# Mutating a minibinder against a sigma-70 region 4 protein

Our target is an RNA polymerase sigma-70 region 4 domain-containing protein from Micrococcaceae.

Target sequence: MTLHVTAVRDGRFWFVTSDDIENFYTQARNLAEIPVMARDLASQLTGRPESDFNVEVSIDTPEVTAHLLEAAALAAKAEELKAESARERRAAALVLRRQGVTVRDIGTVLGVSHQRAQQLVSR

Starting binder sequence: GVEEIARAIGEEAQKVIEANDWDVLRDFLEDLRSLRQSLKEEGHPDFQLISYIAVIAFGTAYKAIKAN

All the structures and binding effects here are computed by a model rather than measured.

## L29H

We begin on the binder's second helix with L29H, and predicted binding is stronger. Leu29 rests against the target's Gln27. Histidine keeps that contact and adds a hydrogen bond to Thr26 on the same target strand, so a polar ring seems to suit this spot better than a hydrocarbon. Nearby, the binder's Phe58 now reaches Gln27 too, although its Trp22 loses target Phe13 and its Arg26 loses a salt bridge to target Glu33. This variant becomes our reference, the best design so far, on which we build and against which we compare.

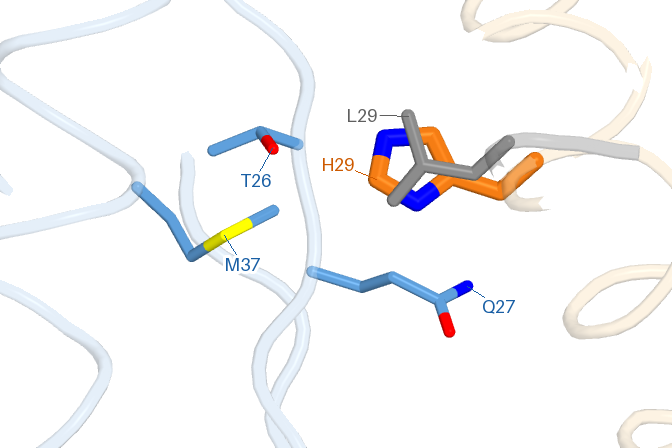
L29H beside target Thr26, Gln27 and Met37, with the old side chain in gray, the new one in orange and target residues in blue. These views use one predicted model apiece and draw its polar contacts as dashes; only those that persist from model to model count as bonds in the text.

## R26Q and F58L

Now take R26Q together with F58L. The calculation strongly disfavors the pair. In the reference, binder Arg26 lies against the target's Phe13 and Gln27, while Phe58, on the binder's third helix, nestles among target Phe15, Tyr25, Thr26 and Gln27. The model cannot place this variant reliably, so we have no new contacts to inspect. Losing the aromatic ring may matter, but we cannot divide the blame.

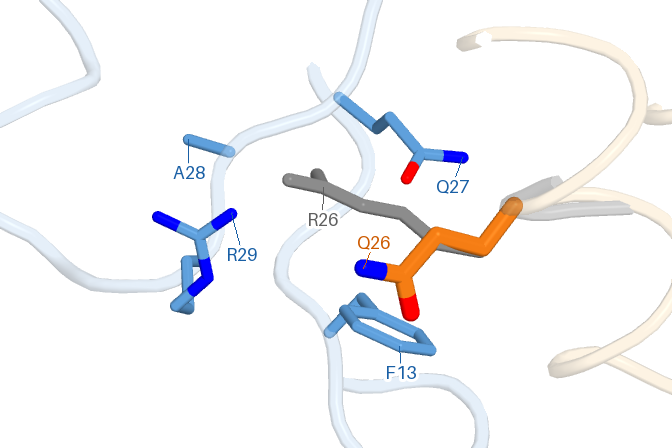
R26Q overlaid on the reference pose, near target Phe13, Gln27 and Arg29.

## V55W

With V55W, on the third helix, predicted binding is weaker. The small valine touches Leu41 and Leu45 on a target helix. Tryptophan spreads across Met37, Leu41 and Gln44 of that helix and hydrogen-bonds to its Asp40. But the binder shifts: although its Arg26 finds new partners, its Trp22 leaves target Asp10 and Gly11, and its Asp23 loses a salt bridge to target Arg12. The bulky ring apparently gains local contacts at the expense of the overall fit.

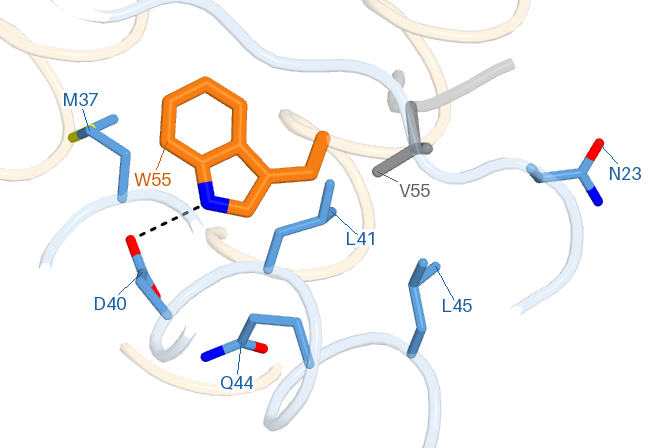
V55W with target Met37, Asp40, Leu41, Gln44 and Leu45.

## R33H

The mutation R33H leaves predicted binding about where it was. Arg33, on the binder's second helix, leans on target Met37 and forms a salt bridge with target Asp40, whereas histidine hardly reaches either. Meanwhile, binder His29 engages target Thr26 and Gln27 more closely, and binder Phe47 meets target Gln44. Those gains may offset the loss, or the bridge may be worth little. We keep Arg33.

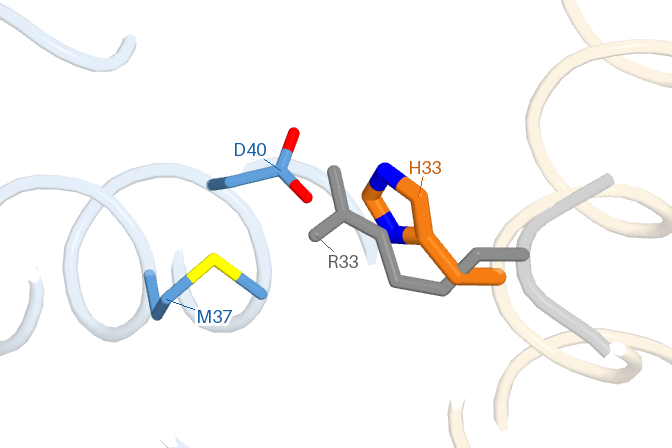
R33H opposite target Met37 and Asp40.

## D23E

What about D23E? The calculation shows no real preference. Glutamate preserves the salt bridge that binder Asp23 makes with Arg12 in a target loop, and its longer chain also touches target Phe13. Either acid seems able to serve here, and the reference stays as it is.

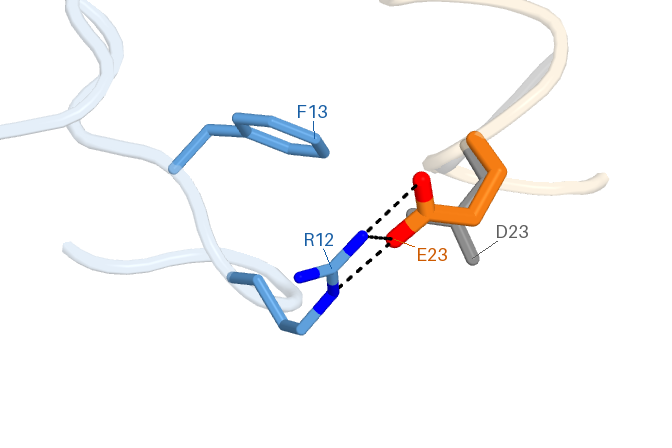
D23E next to target Arg12 and Phe13.

## F58M

Next comes F58M, and predicted binding is much weaker. The binder's phenylalanine spans Phe15, Tyr25, Thr26 and Gln27 on the target's strands, but with methionine the model finds no dependable binding arrangement. Methionine is hydrophobic too, yet it is flexible and lacks a flat face, which suggests that greasiness alone does not satisfy this patch.

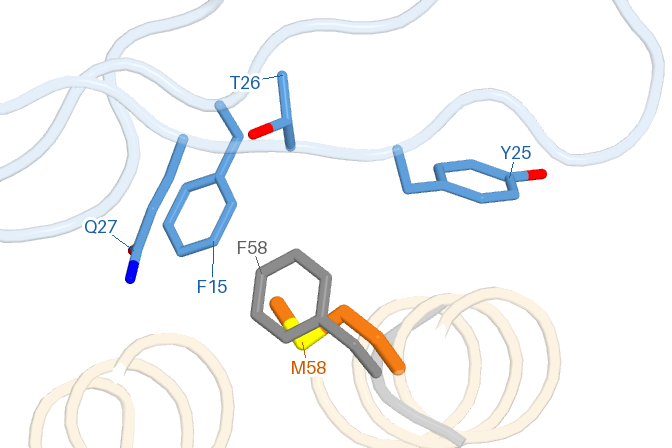
F58M among target Phe15, Tyr25, Thr26 and Gln27.

## R26F

Back on the second helix, R26F is favored by the calculation. Binder Arg26 touches target Phe13 and Gln27, but it also holds a positive charge near the target's Arg29. Phenylalanine keeps both contacts and settles against Arg29 itself, plausibly trading repulsion for useful packing. The binder's His29 also draws closer to target Thr26 and the Gln27 backbone, and its Phe47 picks up target Gln44. We carry R26F forward alongside L29H.

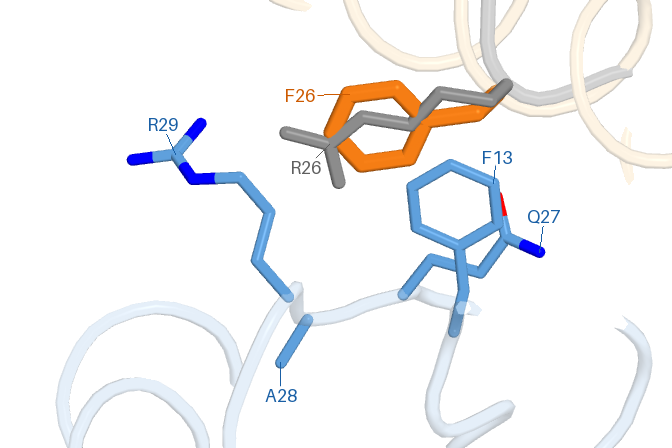
R26F with target Phe13, Gln27, Ala28 and Arg29.

## R36L and Y52K

This variant combines R36L on the second helix with Y52K on the third, and its predicted binding is stronger. In the reference, binder Arg36 hydrogen-bonds to target Gln44, and binder Tyr52 to target Asn23. Afterward, the leucine only grazes Gln44 and the lysine has no consistent partner.

So the new side chains' own contacts do not explain the gain. One possibility is a better arrangement around target Gln44, which loses binder Phe47 but now touches and hydrogen-bonds to binder Ser51. We cannot credit either mutation alone, and both join the reference.

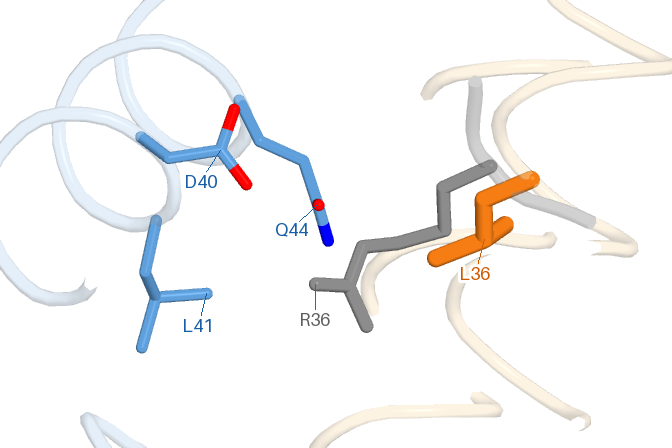
R36L near target Asp40, Leu41 and Gln44.

## F58W

Put in F58W, and predicted binding becomes far weaker. Tryptophan touches the same target residues as phenylalanine: Phe15, Tyr25, Thr26 and Gln27. Elsewhere, hydrogen bonds to target Gln27 appear, while binder His29 loses its packing against target Thr26, as does binder Lys66 against target Asp10. These modest changes do not readily account for so large a penalty. Perhaps the bigger ring fits the same surface less comfortably.

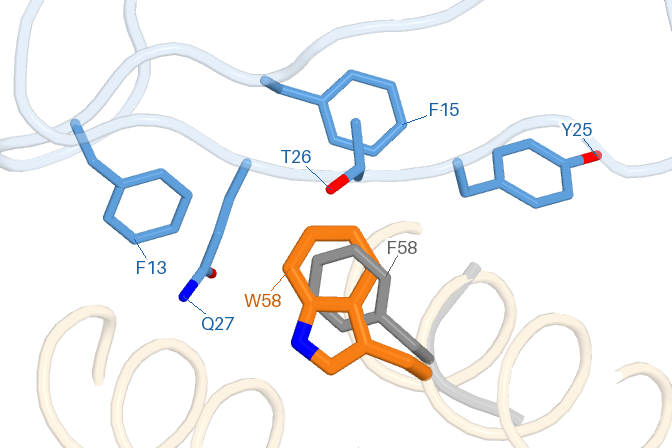
F58W surrounded by target Phe13, Phe15, Tyr25, Thr26 and Gln27.

## W22R

Near the start of the second helix, W22R is heavily disfavored by the calculation. Binder Trp22 lies against the target's Asp10 and Gly11, where a strand turns into a loop. You might expect arginine to pair with that aspartate, but no trustworthy complex emerges. Glycine leaves the backbone accessible, and a broad ring may be well suited to covering it.

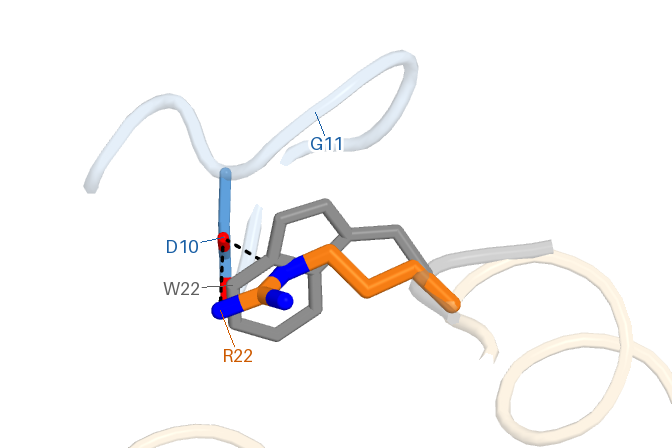
W22R beside target Asp10 and Gly11.

## W22K

At the same position, W22K gives much weaker predicted binding. The ring that covers target Asp10 and Gly11 is gone, and again the binder's placement is uncertain. Taken together, the two variants suggest that a flexible, positive side chain cannot replace tryptophan's surface, even with an acid nearby.

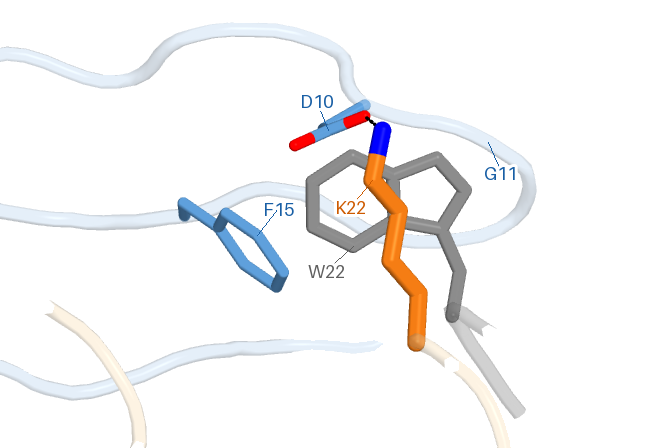
W22K with target Asp10, Gly11 and Phe15.

## K63R and K66A

We move along the third helix to K63R with K66A, a pair the calculation strongly disfavors. Binder Lys63 lies along target Tyr25 and hydrogen-bonds to it, while arginine, despite its matching charge, only brushes the ring. Binder Lys66 forms a salt bridge with target Asp10, which alanine cannot do. Either loss could matter, and this variant alone does not separate them.

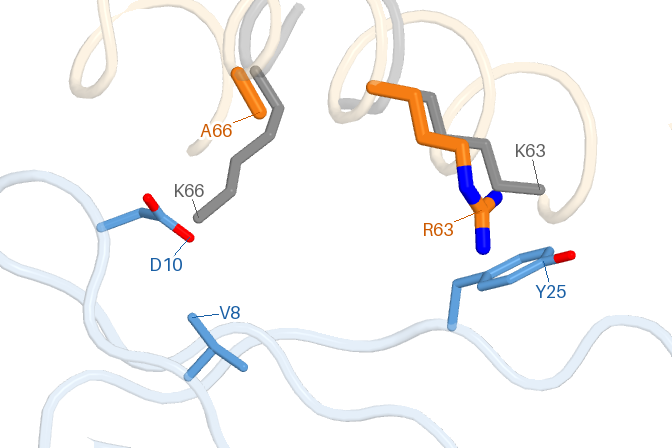
K63R and K66A near target Val8, Asp10 and Tyr25.

## R33E

For R33E, predicted binding is far weaker. The binder gives up its contact with target Met37, and its salt bridge to target Asp40 turns into a meeting of two negative charges. Contacts from binder His29 to target Thr26 and from binder Gln48 to target Gln44 also disappear. Remember that histidine gives up the same bridge at little cost in an earlier reference. That points to repulsion as the likelier problem.

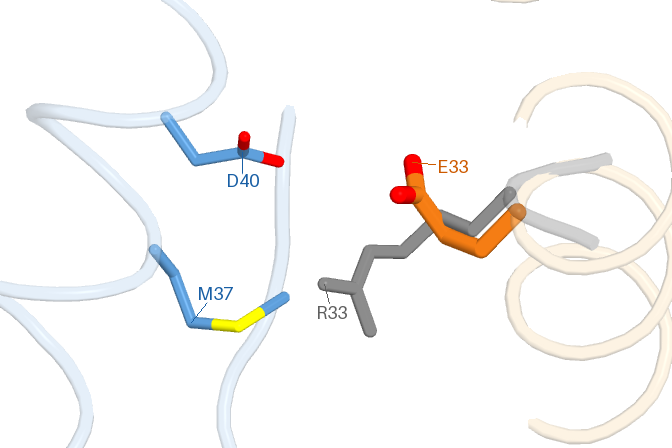
R33E facing target Met37 and Asp40.

## K66A

Now we take K66A by itself, and the calculation disfavors it sharply. Lysine both touches target Asp10 and pairs with its charge. Alanine makes no lasting contact, and the other contacts are unchanged, so that pairing appears important. This mutation is enough for a large penalty without K63R, whose own effect remains unknown.

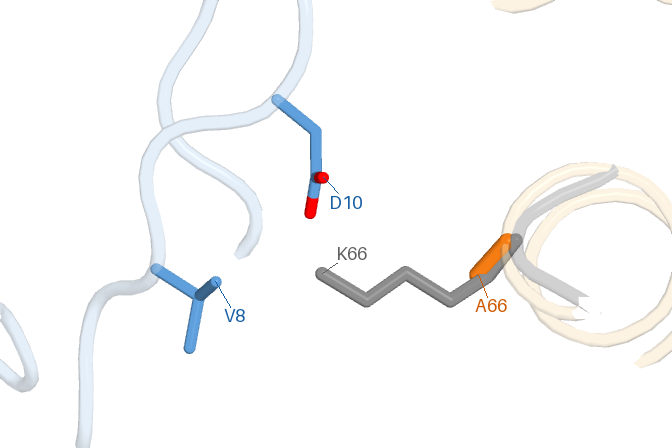
K66A alongside target Val8 and Asp10.

## D23G and Y62M

When D23G and Y62M come together, predicted binding is much weaker. In the reference, binder Asp23 pairs with target Arg12, while binder Tyr62 sits against target Phe15 and Asp10 and hydrogen-bonds to the latter. The model cannot settle on a complex for this variant. Glycine removes a charge and may loosen the helix, and methionine lacks tyrosine's ring and hydroxyl, so either could be responsible.

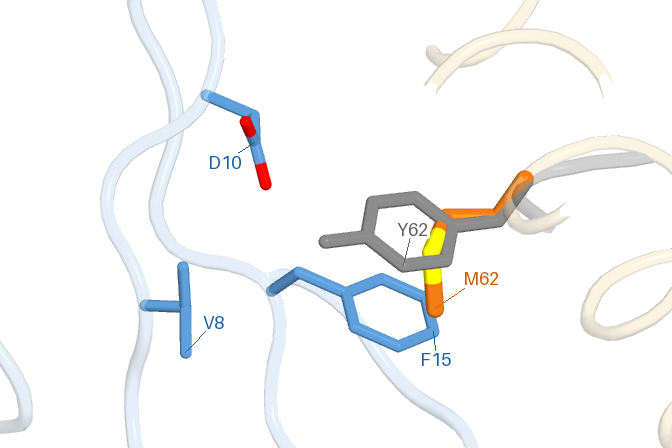
Y62M superimposed on the reference pose, with target Val8, Asp10 and Phe15.

## H29N and Y62L

Consider H29N with Y62L, which the calculation disfavors by a wide margin. Binder His29 normally rests on target Thr26 and Gln27, and binder Tyr62 on target Asp10 and Phe15. Here the docking is too uncertain to read. Asparagine may be too short, and leucine cannot supply tyrosine's hydrogen bond, but neither explanation is tested separately.

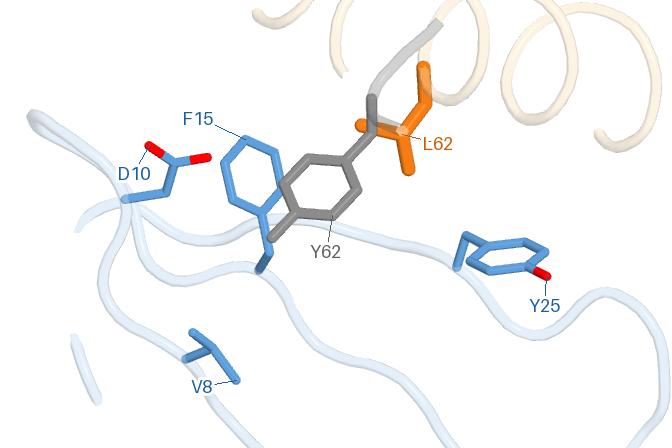
Y62L near target Val8, Asp10, Phe15 and Tyr25.

## D23Y and S51N

Pairing D23Y with S51N makes predicted binding far weaker. At binder position 23, tyrosine exchanges the salt bridge to target Arg12 for a hydrogen bond, and lies against that arginine and target Phe13. At binder position 51, asparagine bonds to the backbone of target Gln44 but loses serine's close packing there. Binder Lys66 also sits less snugly on target Asp10. The lost charge pair is one plausible cause, though either mutation could contribute.

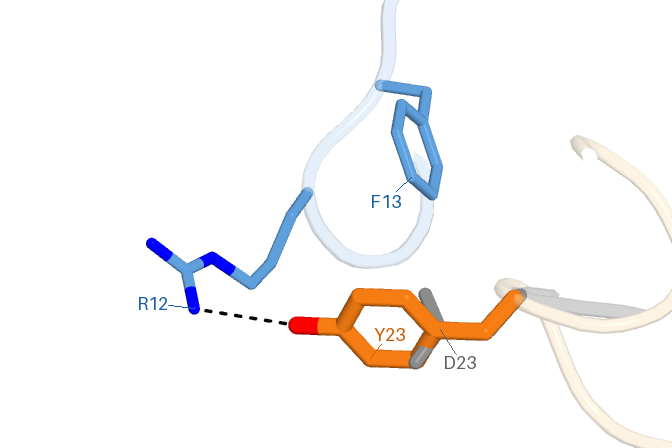
D23Y with target Arg12 and Phe13.

## S51Y and Y62N

The variant carrying S51Y and Y62N is strongly disfavored by the calculation. Binder Tyr51 covers target Leu41, Gln44 and Leu45, but serine's hydrogen bond to Gln44 goes, as does the one from binder Gln48. Binder Asn62 still bonds to target Asp10 and touches target Phe15, yet both it and binder Lys66 lose their packing against Asp10. Broader contact with the target helix apparently does not compensate, and we cannot tell which mutation costs more.

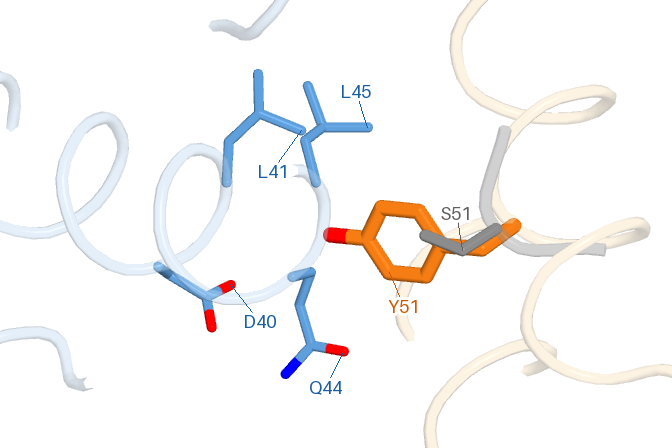
S51Y opposite target Asp40, Leu41, Gln44 and Leu45.

## F26E and F58Y

With F26E and F58Y, predicted binding is much weaker. Binder Phe26 ordinarily covers target Phe13, Gln27 and Arg29, and binder Phe58 occupies the neighboring patch around target Phe15 and Tyr25. Glutamate could in principle pair with Arg29, but the model offers no credible placement. The missing ring at 26, the added hydroxyl at 58, or both may spoil the fit.

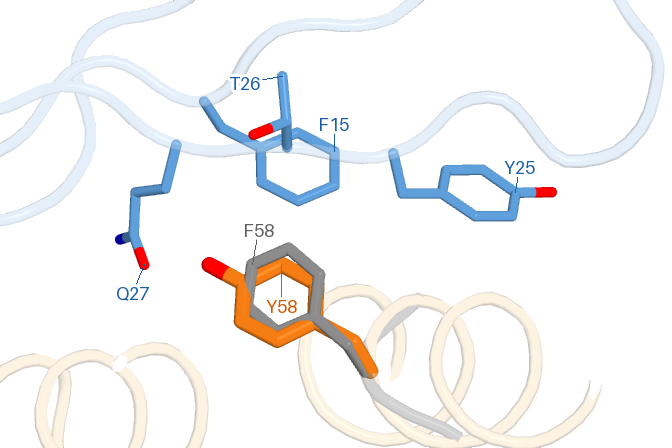
F58Y laid over the reference pose, among target Phe15, Tyr25, Thr26 and Gln27.

## The design with L29H, R26F, R36L and Y52K

The best design overall carries L29H, R26F, R36L and Y52K. Its predicted binding is far stronger than that of the starting binder, and the model is confident about its interface.

Final binder sequence: GVEEIARAIGEEAQKVIEANDWDVLFDFHEDLRSLLQSLKEEGHPDFQLISKIAVIAFGTAYKAIKAN

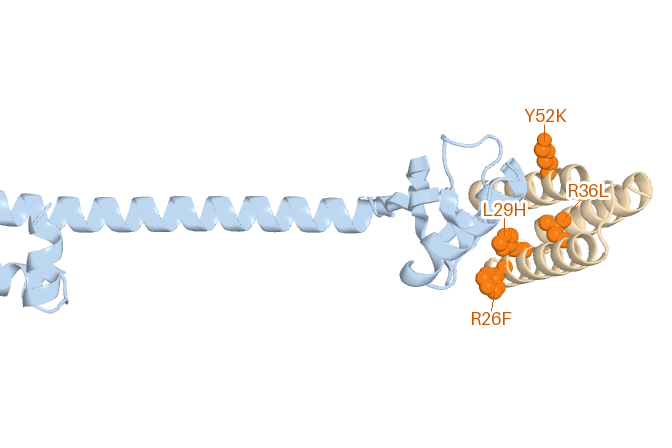
The whole final complex, with the target in pale blue, the binder in pale orange and the side chains that differ from the start as orange spheres.

So what does this target want? Across its strands and adjoining loops, the predictions favor rings on the binder: Phe58 on the patch of Phe15, Tyr25, Thr26 and Gln27, Trp22 over Asp10 and Gly11, the uncharged Phe26 beside Arg29, and the polar His29 by Thr26 and Gln27. Position 58 looks especially particular, since neither methionine nor tryptophan substitutes.

Around those rings, the predictions favor a positive Lys66 opposite target Asp10. The binder's Tyr62, Lys63, Ser51 and an acid at 23 also seem worth keeping, although the evidence against replacing them comes from paired mutations. Its Leu36 and Lys52 are favored together, despite making little direct contact.

The calculations steer us away from an acid at binder position 33, facing target Asp40, where arginine or histidine will do. They also disfavor a flexible positive side chain at 22 and tryptophan's bulk at 55, where extra local contact comes with a shift of the whole binder.